The starting design was a 64-residue minibinder with three helices, modelled against the asymmetrical bis(5'-nucleosyl)-tetraphosphatase of Nitrososphaerota.

Target sequence: MIEETSAGVVIFRRENSKILFLLLNYPSGHWDFVKGKMEEGETTHQTAIRETREETGITDIVFLDDFEEWIKYNFQYHGELVNKKVVFFLAETKTEQVIISHEHLDYIWADYETAMEKTTFDNAKSILTKSKELLGKTLQL

Starting binder: VNFSESSELSSDDMEAALDFFADYLEEVEPSRERRRELLRRAFLAWLANGGAATFDELLEIIEQ

Here is the predicted structure of the unmutated complex.
Amino acid sequence: MIEETSAGVVIFRRENSKILFLLLNYPSGHWDFVKGKMEEGETTHQTAIRETREETGITDIVFLDDFEEWIKYNFQYHGELVNKKVVFFLAETKTEQVIISHEHLDYIWADYETAMEKTTFDNAKSILTKSKELLGKTLQL
Amino acid sequence: VNFSESSELSSDDMEAALDFFADYLEEVEPSRERRRELLRRAFLAWLANGGAATFDELLEIIEQ
């Protein structure tokens, strides 16, 4: 049995009255959030910060305290069970410029509707919905 | 702690399987272009099977 933990982050920025979410195009062709495997000695927040820098060049994310969403996955690989957990955070950046890593194909800053259309997998769509719900509460002062 | 004994990939488990496979490929396949090709073939093969294949079955399909 293989156990693995990853951390990801829904990154957003404000453009006037609009909220834009960052999506990356992965090598397989699917669209998803920044995420990656935890390295030894990291907290999940530290993983999310490192992966954000490595994959996008963004260094100024600020986490929203009330967003921590865990997802569990299970599958077989060469006859061995893989149990994977991914935690997603929600973070704001003031950075618009994205420098994608060589491992990604493209990126987009997308409003909620476009981001829902582009995200490929149901769990990514669920995380995006939860992100919009929290932002609606948090940003309506 | 709950473990799944399911061998078939759900739609969401495929997402995690692709990430797992990408990490494996970085260890064993130095060519970025080949890694991208294999990852794309795995995803397309899973789609072509209506999301009902195991990851090991997909790997067998792309290893020709």
């Amino acid at each position: 049995m293989i156990e693995e933990t990853s951390a990801g982050v829904v990154i957003f920025r404000r453009e006037n009255s609009k909220i834009l979410f960052l999506l990356l195009n992965y090598p397989s062709g699917h669209w998803d959030f920044v995420k990656g495997k935890m390295e030894e000695g990291e907290t999940t927040h530290q993983t999310a910060i490192r992966e954000t820098r490595e994959e996008t060049g963004i260094t100024d994310i600020v986490f929203l305290d009330d967003f921590e969403e865990w997802i569990k996955y299970n599958f077989q690989y060469h006859g061995e069970l893989v149990n994977k957990k991914v935690v997603f955070f929600l973070a704001e950046t003031k950075t618009e410029q994205v420098i994608i890593s060589h491992e990604h194909l493209d990126y987009i800053w997308a409003d909620y509707e476009t981001a829902m259309e582009k995200t490929t997998f149901d769990n990514a769509k669920s995380i995006l919905t939860k992100s919009k719900e929290l932002l609606g509460k948090t940003l309506q002062l | 702690v709950n473990f799944s004994e399911s061998s078939e990939l759900s739609s969401d488990d495929m997402e995690a399987a692709l990430d797992f496979f990408a990490d494996y490929l970085e260890e064993v396949e130095p060519s970025r272009e080949r890694r991208r090709e294999l990852l794309r073939r795995a995803f397309l093969a899973w789609l072509a099977n209506g999301g009902a294949a195991t990851f090991d079955e997909l790997l067998e399909i792309i290893e020709q």

Helix 1 lay across the target's aromatic Y73, F75 and F121 and its lysines K35 and K84. Helix 2 met the target loops around S28, E103 and F121, while helix 3 rested against target Y77. All structures and changes in binding described here were computed, and none was checked by experiment.

## Round 1: A16→R

The predicted effect of A16→R on binding was negligible. In helix 1, alanine had touched target Y73 and F75. Arginine kept only Y73 and brought its positive charge near target K35, while the binder's N-terminus picked up target N74 and F75, perhaps compensating.

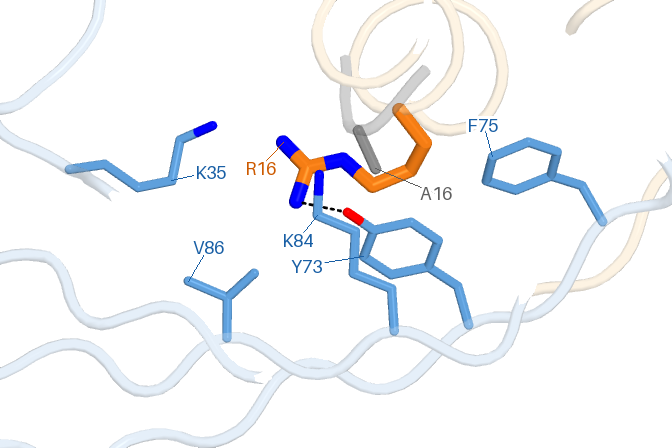
A16→R, with the old side chain gray, the new one orange, and target K35, Y73, F75 and K84 blue. These views use one predicted model apiece and draw its polar contacts as dashes; the text counts only contacts that most of the models share.

## Round 2: D23→R

With D23→R, the modelled complex appeared about as stable as the best design so far. This helix 1 charge reversal turned a like-charge encounter with target E4 into a salt bridge, but placed arginine beside target K84. One repulsion probably replaced another.

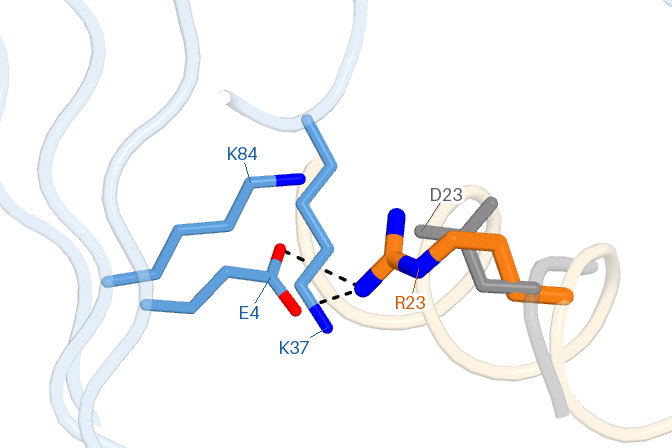
D23→R beside target E4, K37 and K84.

## Round 3: R32→N

The binder received R32→N, and predicted binding declined sharply. From helix 2, arginine had leaned on target H102 and paired with E103. The variant could not be placed reliably on the target, so the explanation is an inference: short, neutral asparagine could not replace that salt bridge.

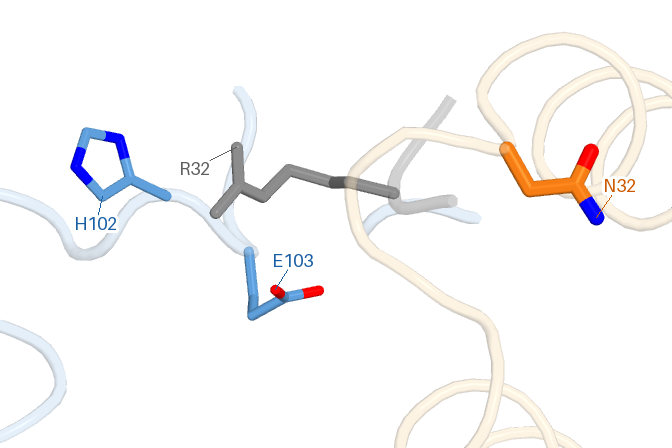
R32→N laid onto the earlier design's pose, with target H102 and E103.

## Round 4: F43→V

In helix 2, F43→V was predicted to disfavor binding. Phenylalanine had nestled among target S28, H30, T120 and F121, whereas valine only grazed S28. The smaller side chain apparently left this patch uncovered.

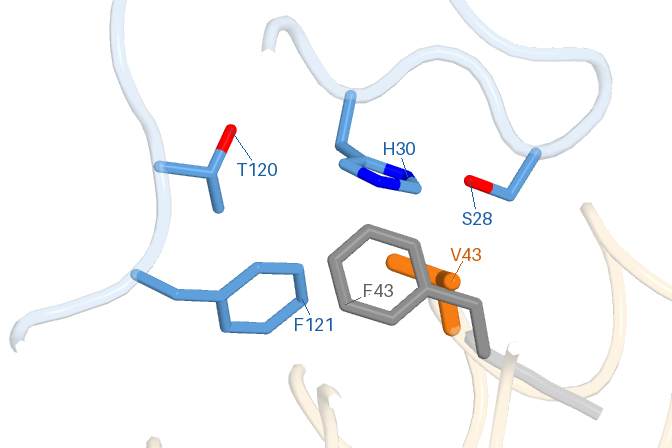
F43→V with target S28, H30, T120 and F121.

## Round 5: D13→S

D13→S left predicted affinity much as it was. The helix 1 aspartate had hydrogen-bonded to the backbone of target N74, and serine merely brushed Y73 and N74. That bond therefore seemed dispensable.

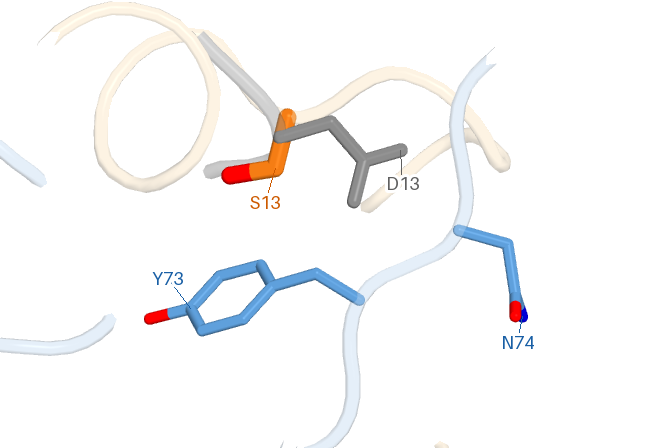
D13→S near target Y73 and N74.

## Round 6: R36→L

Within helix 2, R36→L decreased the computed affinity. Both arginine and leucine lay against target P27 and L105, so the contacts did not explain the decline.

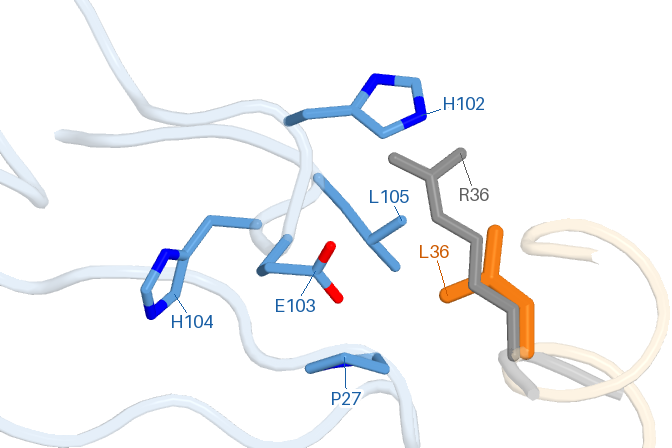
R36→L with target P27, H102, E103 and L105.

## Round 7: M14→Y

M14→Y had essentially no effect on predicted binding. Methionine in helix 1 had touched target F121, but tyrosine found no lasting partner. Elsewhere, binder D56 lost its hold on target residues 77 to 79, while binder F21, F43 and F55 gained contacts that may have offset the losses.

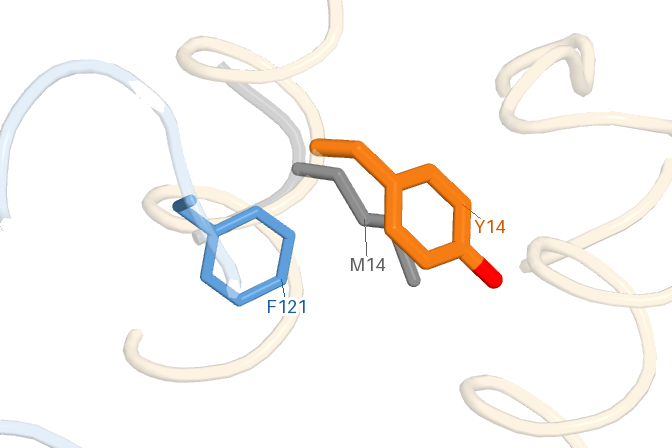
M14→Y and target F121.

## Round 8: L18→H

Carrying L18→H, the complex was computed to be roughly as stable as the best design so far. Leucine in helix 1 had rested on target S28, and histidine rested on H30 instead, apparently an even trade.

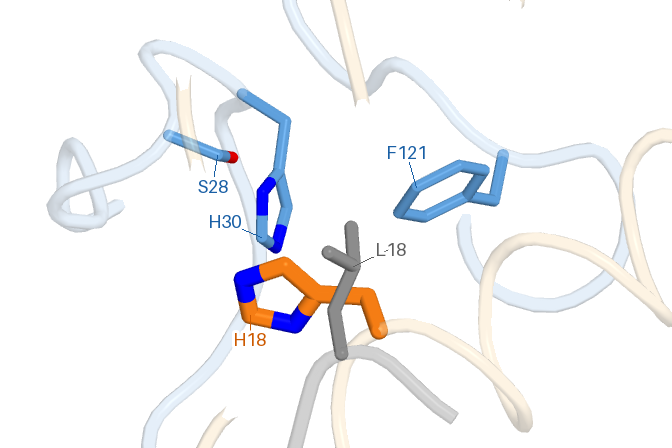
L18→H with target S28, H30 and F121.

## Round 9: A16→D

The mutation A16→D was made, with no real change in predicted binding. Aspartate kept alanine's contacts with target Y73 and F75 and added a salt bridge to K84. The cost of stripping water from a charge, or the backbone hydrogen bonds lost by binder D12 and D13, may have cancelled the gain.

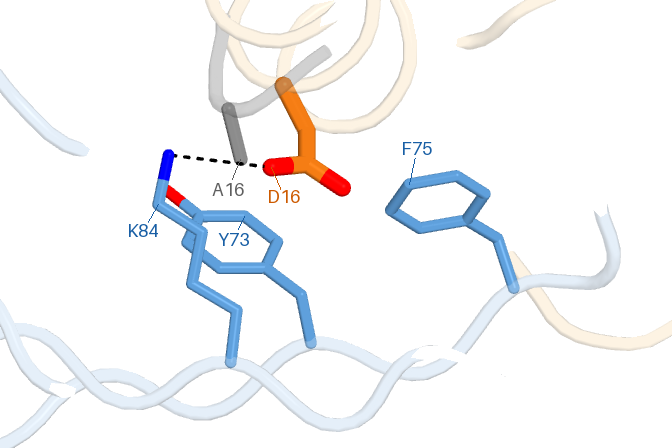
A16→D beside target Y73, F75 and K84.

## Round 10: E15→L

In helix 1, E15→L had a broadly neutral influence on modelled binding. Leucine stayed against target F121 but gave up glutamate's salt bridge to K35 and hydrogen bond to Y73. It also removed a negative charge beside target D32, which plausibly balanced those losses.

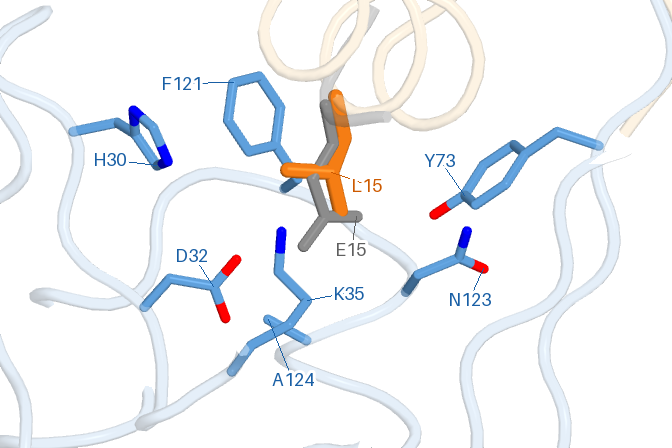
E15→L among target D32, K35, Y73 and F121.

## Round 11: L18→W

L18→W weakened predicted affinity. Tryptophan reached target H30 and F121 as well as leucine's partner S28, yet binder E15 lost its salt bridge to target K35 and binder R36 left target P27. The bulky ring may have disturbed the surrounding fit.

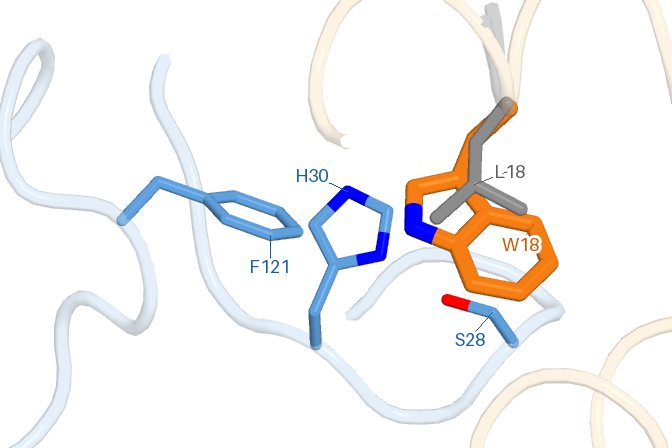
L18→W with target S28, H30 and F121.

## Round 12: A17→V

Within helix 1, A17→V increased the expected affinity and was carried forward. Alanine had touched target F75, whereas valine made no persistent target contact, so the benefit was probably indirect. The binder seemed to settle differently: its V1, E5 and L18 gained contacts with target Y73, Q76 and H30, respectively, while its D12 and D13 lost some.

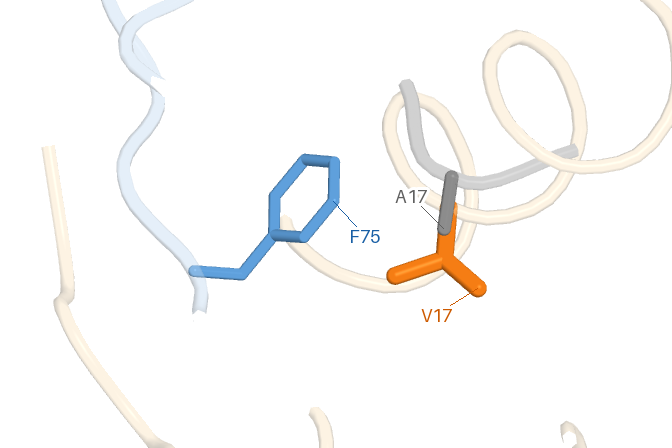
A17→V and target F75.

## Round 13: L18→R

The predicted effect of L18→R was strongly unfavorable. In the best design so far, leucine sat against target S28, H30 and F121, but with arginine no dependable binding arrangement emerged. A long, charged side chain probably suited this partly aromatic patch poorly.

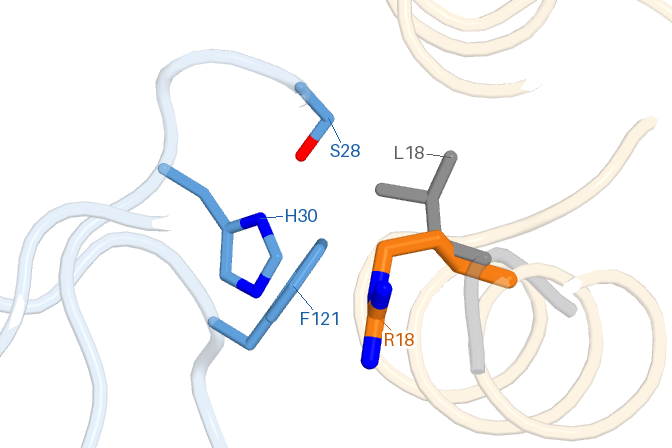
L18→R with target S28, H30 and F121.

## Round 14: S4→N

With S4→N, the modelled complex looked about as stable as the best design so far. Neither residue engaged the target steadily from this position in the N-terminal loop, consistent with a tolerant site.

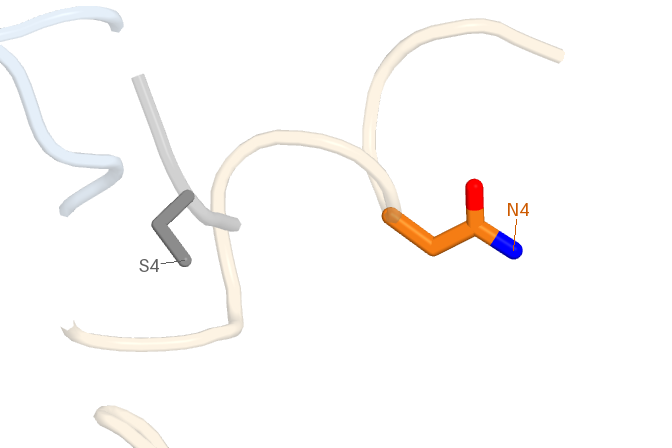
S4→N, with the old binder laid onto the new pose and no target residue near enough to draw.

## Round 15: F43→W

The binder took on F43→W, and predicted binding declined. Tryptophan retained phenylalanine's contacts with target S28, T120 and F121 but lost H30, and binder W46 came away from target F121. The larger ring may have crowded its neighbor.

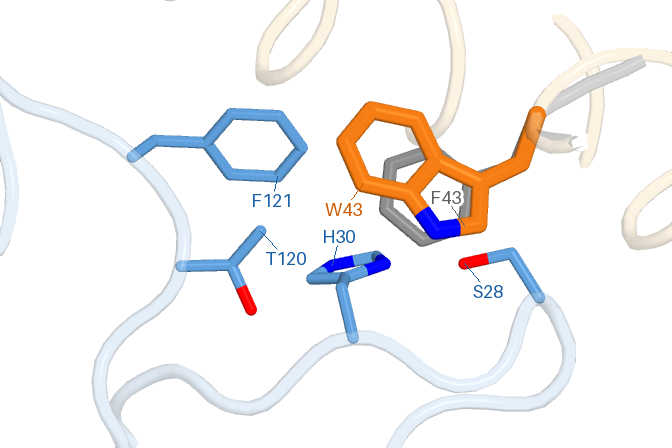
F43→W among target S28, H30, T120 and F121.

## Round 16: R35→F

In helix 2, R35→F was computed to disfavor binding heavily. Arginine had formed a salt bridge with target E103. Phenylalanine made no lasting contact, and binder R32 also lost touch with that glutamate, suggesting that the acidic site needed a positive partner.

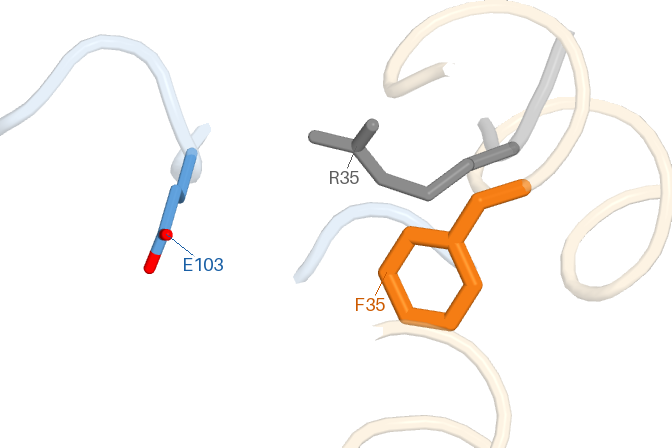
R35→F and target E103.

## Round 17: F43→Y

F43→Y left expected affinity about the same. Like tryptophan, tyrosine kept target S28, T120 and F121 and lost H30, so that loss alone hardly explained round 15. Tyrosine's closer match to phenylalanine in size may have mattered, as may the bonds gained from binder R32 to target E103 and from binder R40 to target S28.

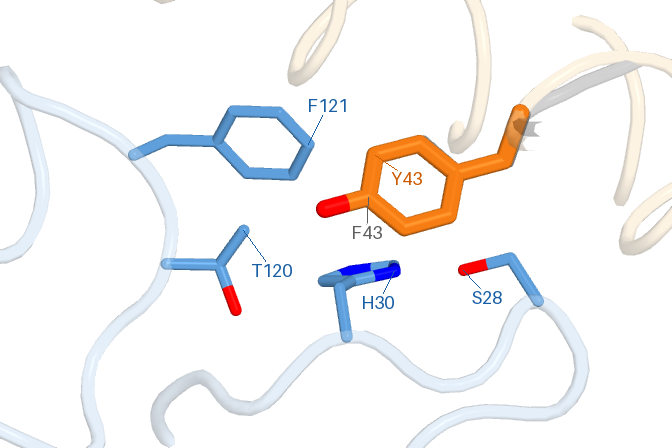
F43→Y among target S28, H30, T120 and F121.

## Round 18: E15→H

Within the binder, E15→H raised predicted affinity, and it joined A17→V in the best design so far. Glutamate had hydrogen-bonded to target Y73 but sat near the like-charged D32. Histidine hydrogen-bonded to target D32 and N123 while keeping F121. Since leucine had removed the charge without benefit, albeit before A17→V, these new bonds probably mattered. Binder V1 and F3 also gained backbone pairing with target K72 and N74.

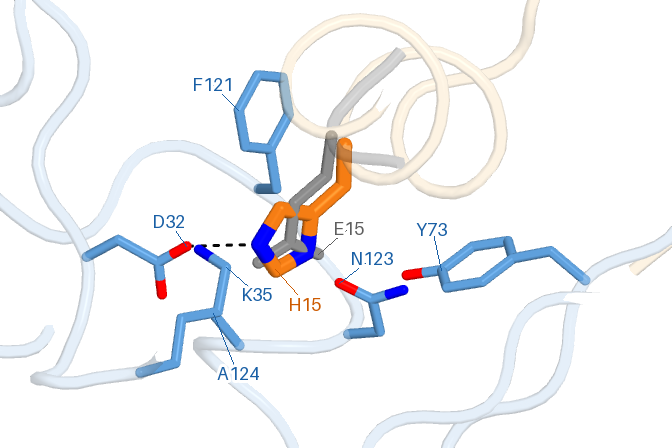
E15→H among target D32, Y73, F121 and N123.

## Round 19: D12→F

The computed effect of D12→F on binding was very unfavorable. The helix 1 aspartate had hydrogen-bonded to the backbone of target N123. Phenylalanine lost that bond and spread over target I71, Y73 and N123, while binder V1 lost its contacts with target Y73 and N74. The ring may have displaced the binder's N-terminus.

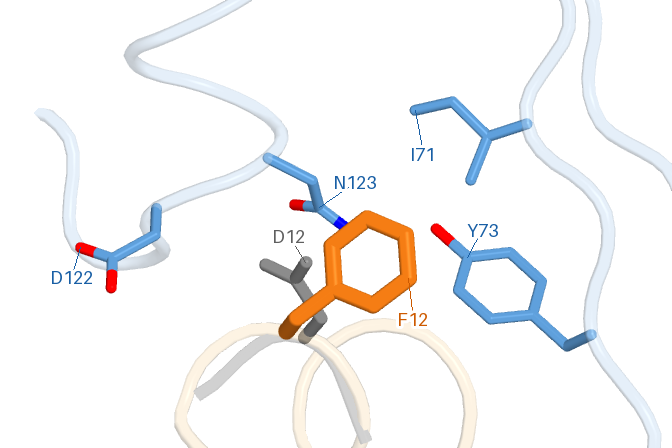
D12→F with target I71, Y73, D122 and N123.

## The resulting design

The best design overall carried A17→V and E15→H. It was predicted to bind far better than the start, and its interface was modelled with confidence.

Final binder: VNFSESSELSSDDMHAVLDFFADYLEEVEPSRERRRELLRRAFLAWLANGGAATFDELLEIIEQ

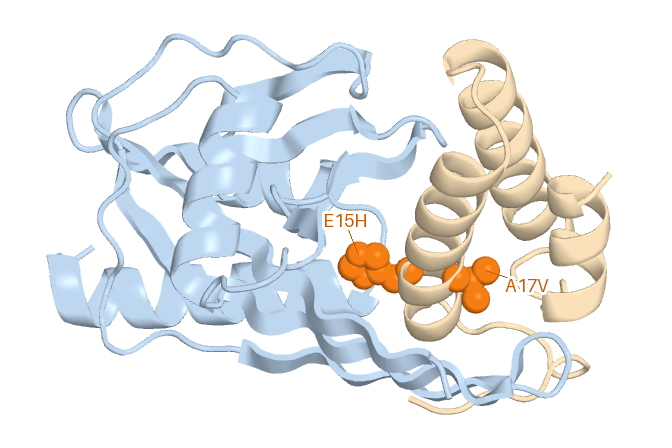
The final complex, with the target pale blue, the binder pale orange and the mutated side chains as orange spheres.

The predictions favored a binder whose helix 2 offered arginines at 32 and 35 to target E103, kept arginine at 36, and covered the target's S28 and F121 patch with phenylalanine or tyrosine at 43. In helix 1, they favored histidine at 15 to bond with target D32 and N123, valine at 17, aspartate at 12, and a medium-sized residue such as leucine at 18. Binder F20, F55 and L59 covered the surface around target F75 and Y77, and the N-terminus paired with the target strand at K72 and N74, though none of these contacts was tested by mutating the residues that made them.

The predictions argued against giving up those three arginines, placing valine or tryptophan at 43, placing tryptophan or arginine at 18, or putting phenylalanine at 12. New salt bridges from binder positions 16 and 23 brought no predicted gain.